# Nanobody mutations against a tRNA-binding domain-containing protein

Target, a tRNA-binding domain-containing protein: MESQDKNLELIQFADFLKVEIRVGTIVSVEDYPEARKPAYKLTIDFGELGVKKSSAQITDRYPKETLLGKQVIAVVNFPKKQIGKFISEVLTLGLPDENGHVVLLEPTYKIPNGGRLF

Starting nanobody: EVQLVESGGGVVQPGGSLRLSCAASGFIISSHSMYWYRQAAGIERELIAAILKSGRPWYVDSVKGRFTISRDNSENTMYLQMNSLRAEDTGLYYCARTNEDGGKIPTATGFIWGQGTLVTVSS

Structure prediction before any mutation:
Amino acid sequence: MESQDKNLELIQFADFLKVEIRVGTIVSVEDYPEARKPAYKLTIDFGELGVKKSSAQITDRYPKETLLGKQVIAVVNFPKKQIGKFISEVLTLGLPDENGHVVLLEPTYKIPNGGRLF
Amino acid sequence: EVQLVESGGGVVQPGGSLRLSCAASGFIISSHSMYWYRQAAGIERELIAAILKSGRPWYVDSVKGRFTISRDNSENTMYLQMNSLRAEDTGLYYCARTNEDGGKIPTATGFIWGQGTLVTVSS
């Protein structure tokens, strides 16, 4: 019986381009006490795309004061999502660590806000 | 070298007005989004207004309708017109620009800040 890798559902390059992923800079961080899980409300500058809001469950690893000015990577072309009075406009991207806590994605060097992932 | 210098702070009575200026050097002000932050004693610095590269303004709810951000590209200067001032508006006001240029060295610094200008609203 030969060993098999998990079959992946293959996509085309055009499918990848449907997801618009951009770099932005966090310009404000607020507590989000009405969230079901601990989270922050982020305000993010995406350059020519404008300033957009996101919720992010990043409180375990990131004290608020470490976030101002940090560049993050987000999907910017989801429909807006209302969560109580808050409207989340983008999905800030992260990866789970060994305890399931979110680690943010960022460029290794700062780049212009609004830069598109490709 | 990029520098930001705020001016125009002072003491005013409640209901009064002030106009803050942020003179930029070392870059063209319209090439970046620009921000005003304020810091009251014992409180974290808070974002209050932005002017995007396009010239589009953005405000937090607590200042909408009272504050107006603008820029004059010929003077390379950003402004914050503050009307209907309240005691809660007292604080040190900073202009800022994001640090979007990594250069050769990665840096933890995410903003370029001015030194701040003090606004006191008191009777």

The target site includes strand residues Thr25, Val27, Thr43, Asp45 and Val51, the stretch from Lys64 to Gln71, and a loop bearing Lys110 and Asn113. Numbering runs sequentially along each chain, without an antibody scheme. All structures and outcomes here come from prediction rather than experiment.

Each candidate mutates the baseline, the best nanobody so far.

## 1. Tyr35→Phe/Thr98→Asp

Problem: What does Tyr35→Phe/Thr98→Asp do to the starting design?

Solution: It is predicted to be severely damaging. Originally, Tyr35 in CDR1 packs against target Val27 and hydrogen-bonds to target Asp45, while Thr98 in CDR3 rests on target Thr25. The candidate cannot be placed reliably. Losing the tyrosine hydroxyl or adding an acid could be responsible.

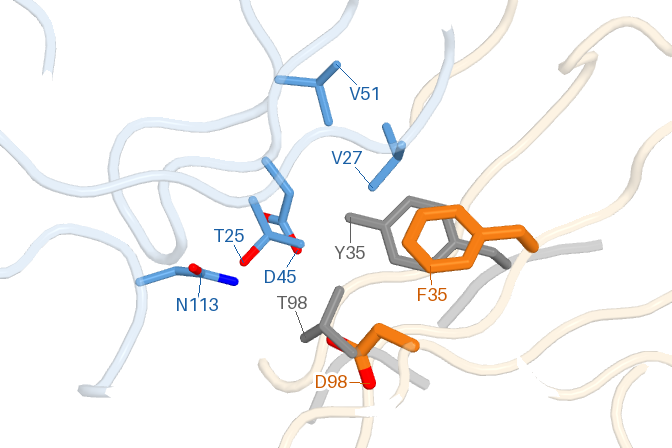
Tyr35→Phe/Thr98→Asp, with old side chains gray, new ones orange, and target residues including Thr25, Val27 and Asp45 blue. Here and below, any dashes link polar atoms that lie close in one sampled model; the text counts only contacts that most of the models share.

## 2. Thr98→Glu/Glu100→Asp

Problem: How does Thr98→Glu/Glu100→Asp in CDR3 fare?

Solution: This pair is expected to hurt greatly. The original residues meet target Thr25 and Asn113, respectively, but the candidate's placement is uncertain. With candidate 1, this suggests that position 98 dislikes acids, though neither isolates that change.

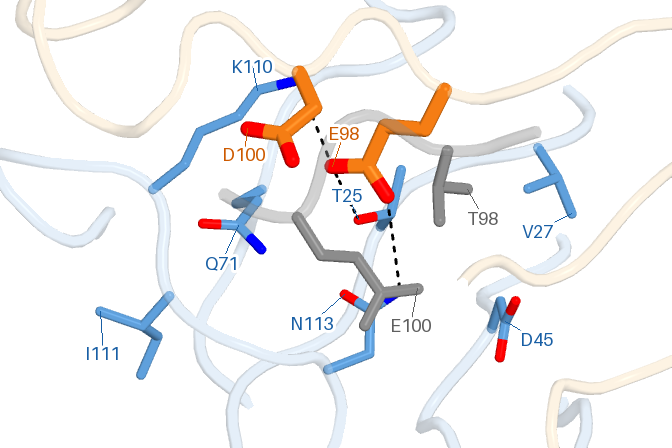
Thr98→Glu/Glu100→Asp with target Thr25, Lys110 and Asn113.

## 3. Glu100→Leu

Problem: What follows from Glu100→Leu alone?

Solution: It is predicted to be harmless but no improvement, so the baseline stays. Glutamate's hydrogen bonds to target Asn113 vanish, and leucine only grazes target Lys110. Those bonds appear dispensable.

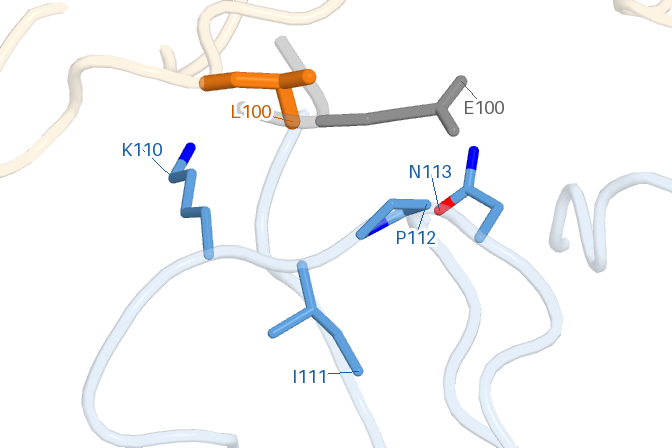
Glu100→Leu with target Lys110 and Asn113.

## 4. Trp58→Tyr/Thr107→Ser

Problem: How does Trp58→Tyr/Thr107→Ser compare?

Solution: Predicted to be helpful, it becomes the baseline. In CDR2, Tyr58 lies against target Thr43 and Val51, as tryptophan did. CDR3 position 107 makes no lasting contact either way, so the contacts leave the gain unexplained.

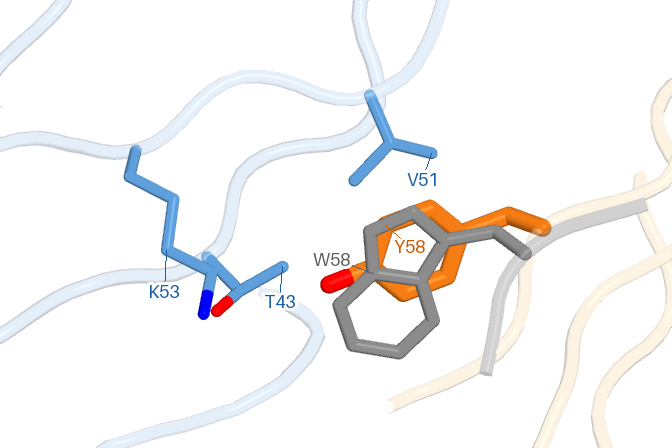
Trp58→Tyr with target Thr43, Val51 and Lys53.

## 5. Glu100→Asp

Problem: What does Glu100→Asp do by itself?

Solution: It is predicted to stabilize the complex and is kept. In the baseline, Glu100 now only brushes target Lys110, whereas aspartate packs against it. The shorter acid may sit better beside that positive side chain.

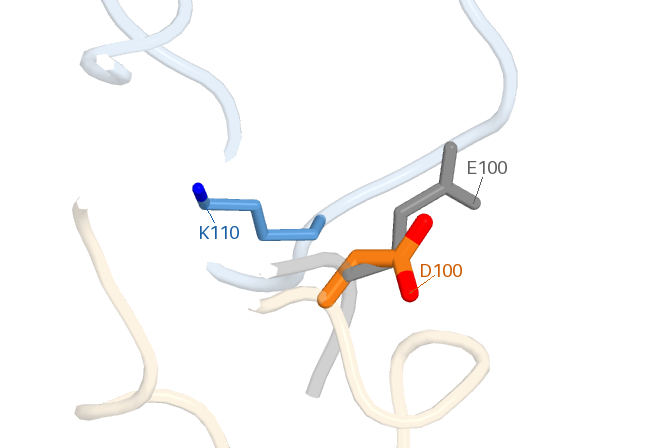
Glu100→Asp with target Lys110.

## 6. Leu52→Glu/Tyr58→Gly

Problem: What happens with Leu52→Glu/Tyr58→Gly in CDR2?

Solution: The candidate is expected to be a much weaker binder. Leu52 and Tyr58 together cover target Thr43, Gly50 and Val51. The mutant sits differently, with Glu52 skimming target Val29 and Gly58 target Leu68. Adding charge while deleting a ring plausibly undoes the hydrophobic packing.

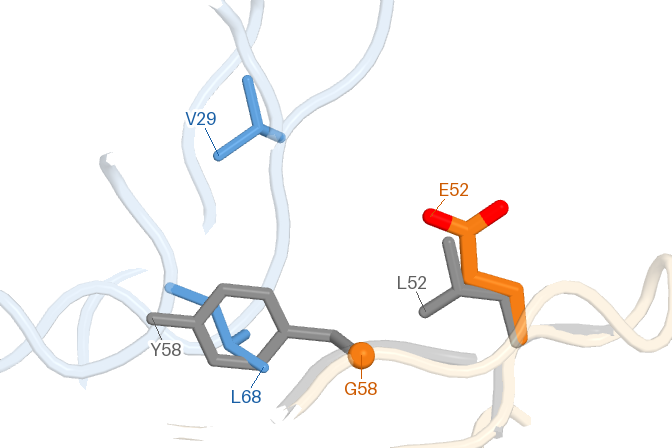
Leu52→Glu/Tyr58→Gly with target Val29 and Leu68, the old binder overlaid on the new pose.

## 7. Tyr35→Val/Pro106→Arg/Gly110→Ser

Problem: How does Tyr35→Val/Pro106→Arg/Gly110→Ser fare?

Solution: It is predicted to be harmful. The nanobody shifts, and Val35 loses tyrosine's contacts with target Val27 and Asp45. In CDR3, position 106 trades packing on target Tyr109 for glancing contacts elsewhere, and position 110 loses its faint ones. The missing hydroxyl is again a suspect, but the causes cannot be separated.

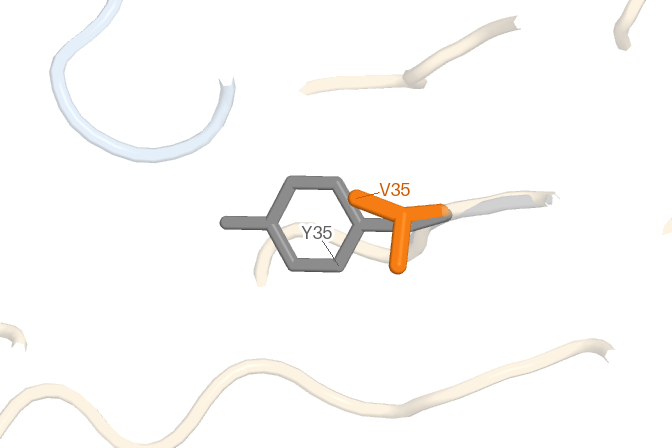
Tyr35→Val, with the old binder overlaid on the new pose.

## 8. Ser33→Tyr/Tyr58→Val/Gly103→Ile

Problem: What is the effect of Ser33→Tyr/Tyr58→Val/Gly103→Ile, spanning all three CDRs?

Solution: These mutations are predicted to destabilize the complex greatly. No dependable binding arrangement emerges. Tyrosine may crowd the spot where Ser33 hydrogen-bonds to target Asp45, and valine may cover target Thr43 and Val51 poorly. Isoleucine also adds bulk where Gly103 grazes target Tyr109 and Lys110.

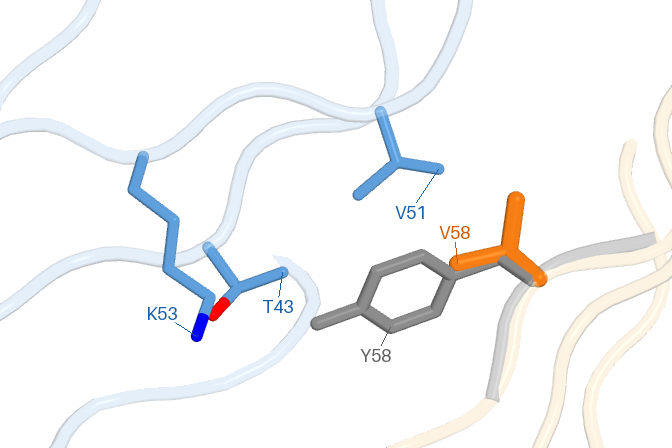
Tyr58→Val with target Thr43, Val51 and Lys53, the candidate overlaid on the baseline pose.

## 9. Tyr58→Phe/Gly103→Lys

Problem: How does Tyr58→Phe/Gly103→Lys compare?

Solution: The pair is expected to hurt. Phe58 still meets target Thr43 and Val51, and Lys103 adds a backbone hydrogen bond with target Lys110, but binder Leu52 loses target Val51. These contacts offer no clear explanation.

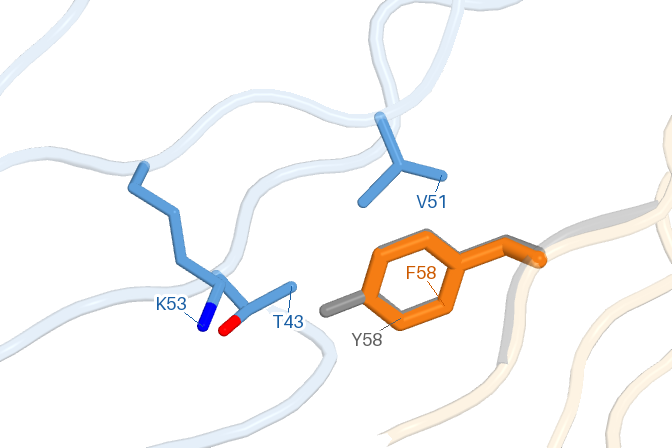
Tyr58→Phe with target Thr43, Val51 and Lys53.

## 10. Thr98→Trp/Gly110→Arg

Problem: What does Thr98→Trp/Gly110→Arg in CDR3 do?

Solution: It is predicted to be advantageous and is carried forward. Trp98 keeps target Thr25, reaches target Gly69, Gln71 and Lys110, and hydrogen-bonds to that glycine's backbone. Where Gly110 made only faint contacts, Arg110 hydrogen-bonds to the backbone of target Thr66 and Leu68 and lies along target Gly69 and Lys70, despite the lysine's like charge.

Elsewhere, binder Asp101 gains a salt bridge to target Lys110, while binder Leu52, Asp100 and Phe111 lose some packing. The larger side chains' reach probably outweighs those costs.

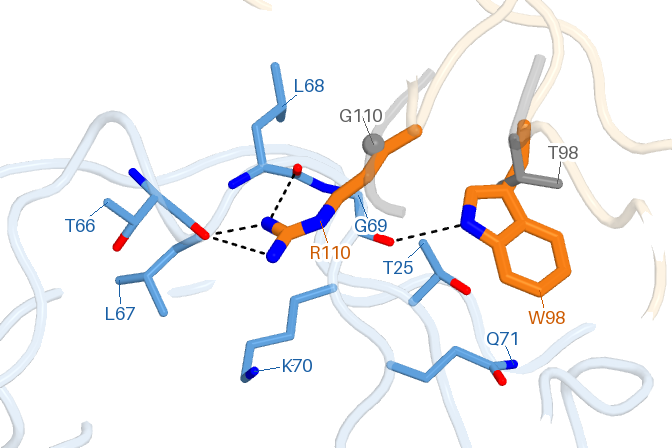
Thr98→Trp/Gly110→Arg with target Thr25 and Thr66 through Gln71.

## 11. Asp101→Ser/Thr109→Glu

Problem: What follows from Asp101→Ser/Thr109→Glu in CDR3?

Solution: Expected to be a stronger binder, this candidate becomes the baseline. Ser101 gives up the salt bridge and merely brushes target Lys110, while position 109 loses its light contact with that lysine. The contacts do not explain the improvement.

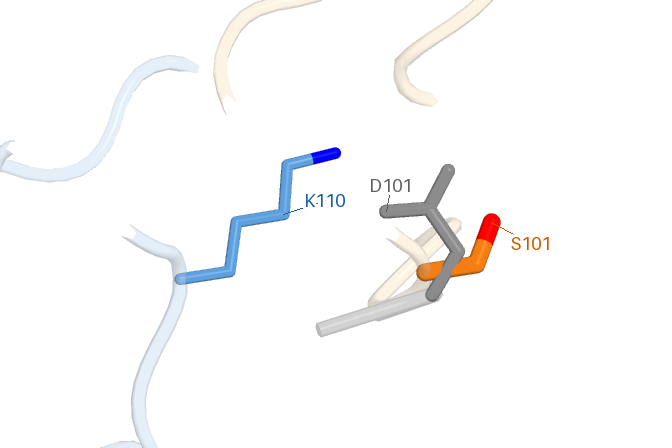
Asp101→Ser with target Lys110.

## 12. Gly102→Pro/Lys104→Ala/Ser107→Ala

Problem: How does Gly102→Pro/Lys104→Ala/Ser107→Ala in CDR3 fare?

Solution: The trio is expected to help and is kept. Pro102 newly grazes target Lys110, position 104 still lacks steady contact, and position 107 still skims target Glu65, Thr66 and Leu68. A backbone hydrogen bond to target Lys110 moves from binder Asn99 to Gly103. Proline might favor a useful loop shape, but its contribution is not isolated.

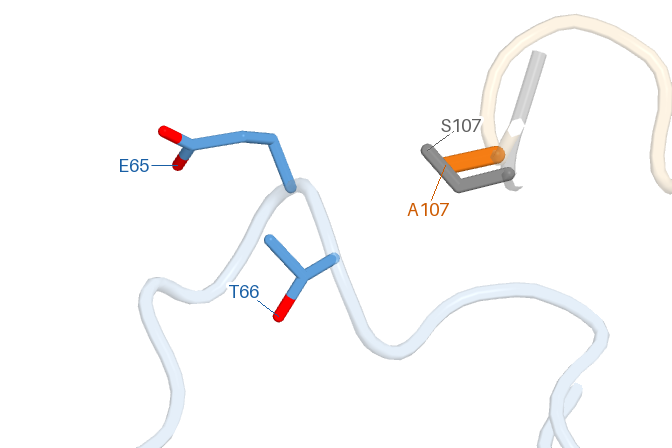
Ser107→Ala with target Glu65 and Thr66.

## 13. Arg110→Leu

Problem: What does the binder mutation Arg110→Leu do?

Solution: It is predicted to be very harmful. Leucine removes the like charge near target Lys70 but retains only the packing against target Gly69. Its side chain cannot hydrogen-bond to the backbone of target Thr66 and Leu68, suggesting that arginine's bonds and reach outweigh any repulsion.

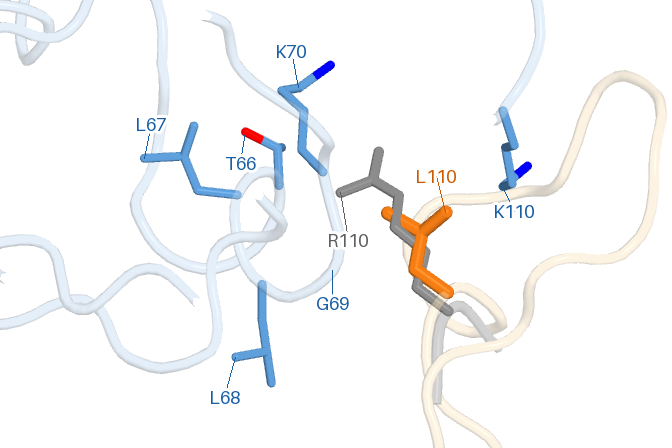
Arg110→Leu with target Thr66, Leu68, Gly69 and Lys70.

## 14. Ser101→Gly

Problem: How does Ser101→Gly compare?

Solution: It is predicted to be tolerated without gain, so serine stays. Both residues make a backbone hydrogen bond to target Lys110, which presumably needs no side chain.

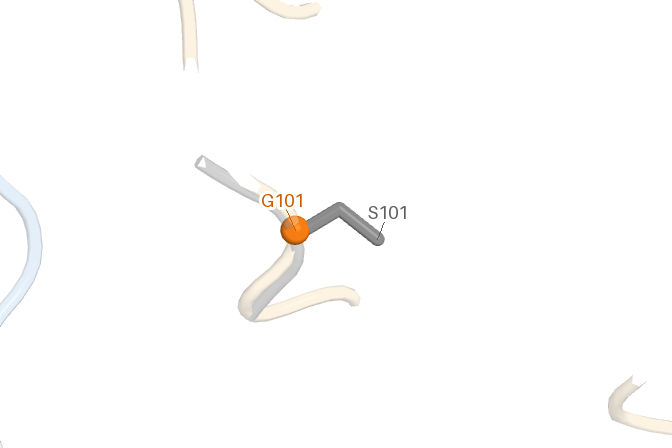
Ser101→Gly in close-up.

## 15. Asp100→Trp/Pro102→Asp/Arg110→Phe

Problem: What happens with Asp100→Trp/Pro102→Asp/Arg110→Phe?

Solution: The combination is predicted to be highly damaging. Its position on the target is unresolved. In the baseline, Asp100 and Pro102 hardly meet target Lys110, so losing binder Arg110's hydrogen bonds is the likeliest cause, consistent with candidate 13.

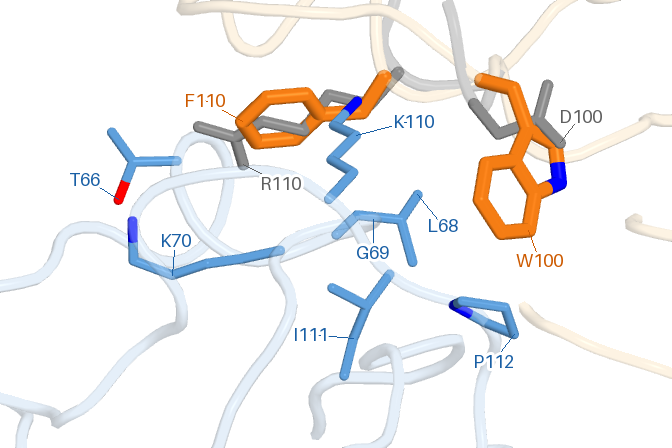
Asp100→Trp/Arg110→Phe with target Thr66, Leu68, Lys70 and Lys110.

## 16. Gly103→Arg

Problem: What is the effect of Gly103→Arg?

Solution: It is expected neither to help nor to hurt, and the baseline stands. Position 103 loses its backbone hydrogen bond to target Lys110, but binder Asn99 and Ala104 gain such bonds, and Ala107 settles against target Thr66. The loop seems to compensate.

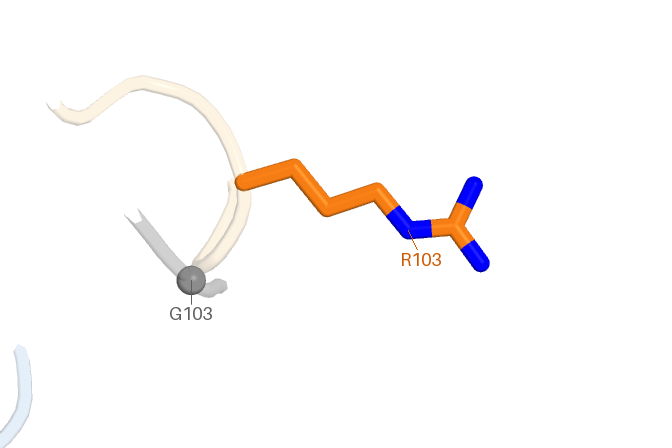
Gly103→Arg in close-up.

## The resulting design

Candidate 12 is the overall best and is expected to be a much stronger binder than the start. It carries Trp58→Tyr/Thr98→Trp/Glu100→Asp/Asp101→Ser/Gly102→Pro/Lys104→Ala/Thr107→Ala/Thr109→Glu/Gly110→Arg.

Final sequence: EVQLVESGGGVVQPGGSLRLSCAASGFIISSHSMYWYRQAAGIERELIAAILKSGRPYYVDSVKGRFTISRDNSENTMYLQMNSLRAEDTGLYYCARWNDSPGAIPAAERFIWGQGTLVTVSS

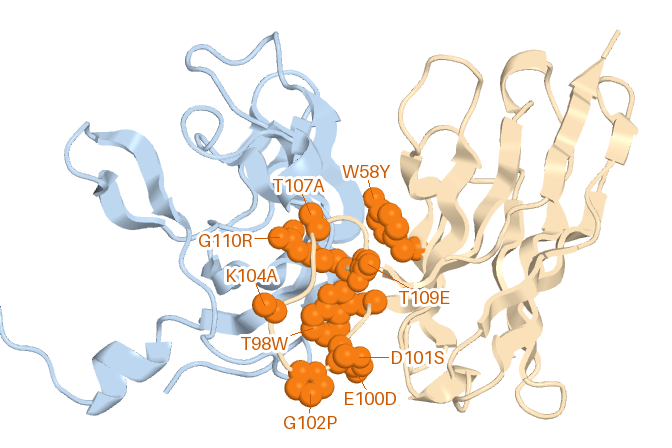
The final complex, with the target pale blue, the binder pale orange and mutated side chains as orange spheres.

## What this target wants

The predictions most clearly favor arginine at binder position 110, donating hydrogen bonds to the backbone of target Thr66 and Leu68. On evidence from combined mutations, they also favor Trp98 over target Thr25 and Gly69, small polar Ser33 and hydroxyl-bearing Tyr35 at target Asp45, and hydrophobic Leu52 and aromatic Tyr58 around target Gly50 and Val51. Binder Tyr37, Glu44, Leu47, Ile105, Phe111 and Trp113 also line the interface but are untested.

Near target Lys110, binder positions 100, 101 and 103 accept some variety. The predictions argue against a hydrophobic replacement for binder Arg110 and, less conclusively, against acids at binder positions 52 and 98, bulk at 33, and losing tyrosine at 35 or 58.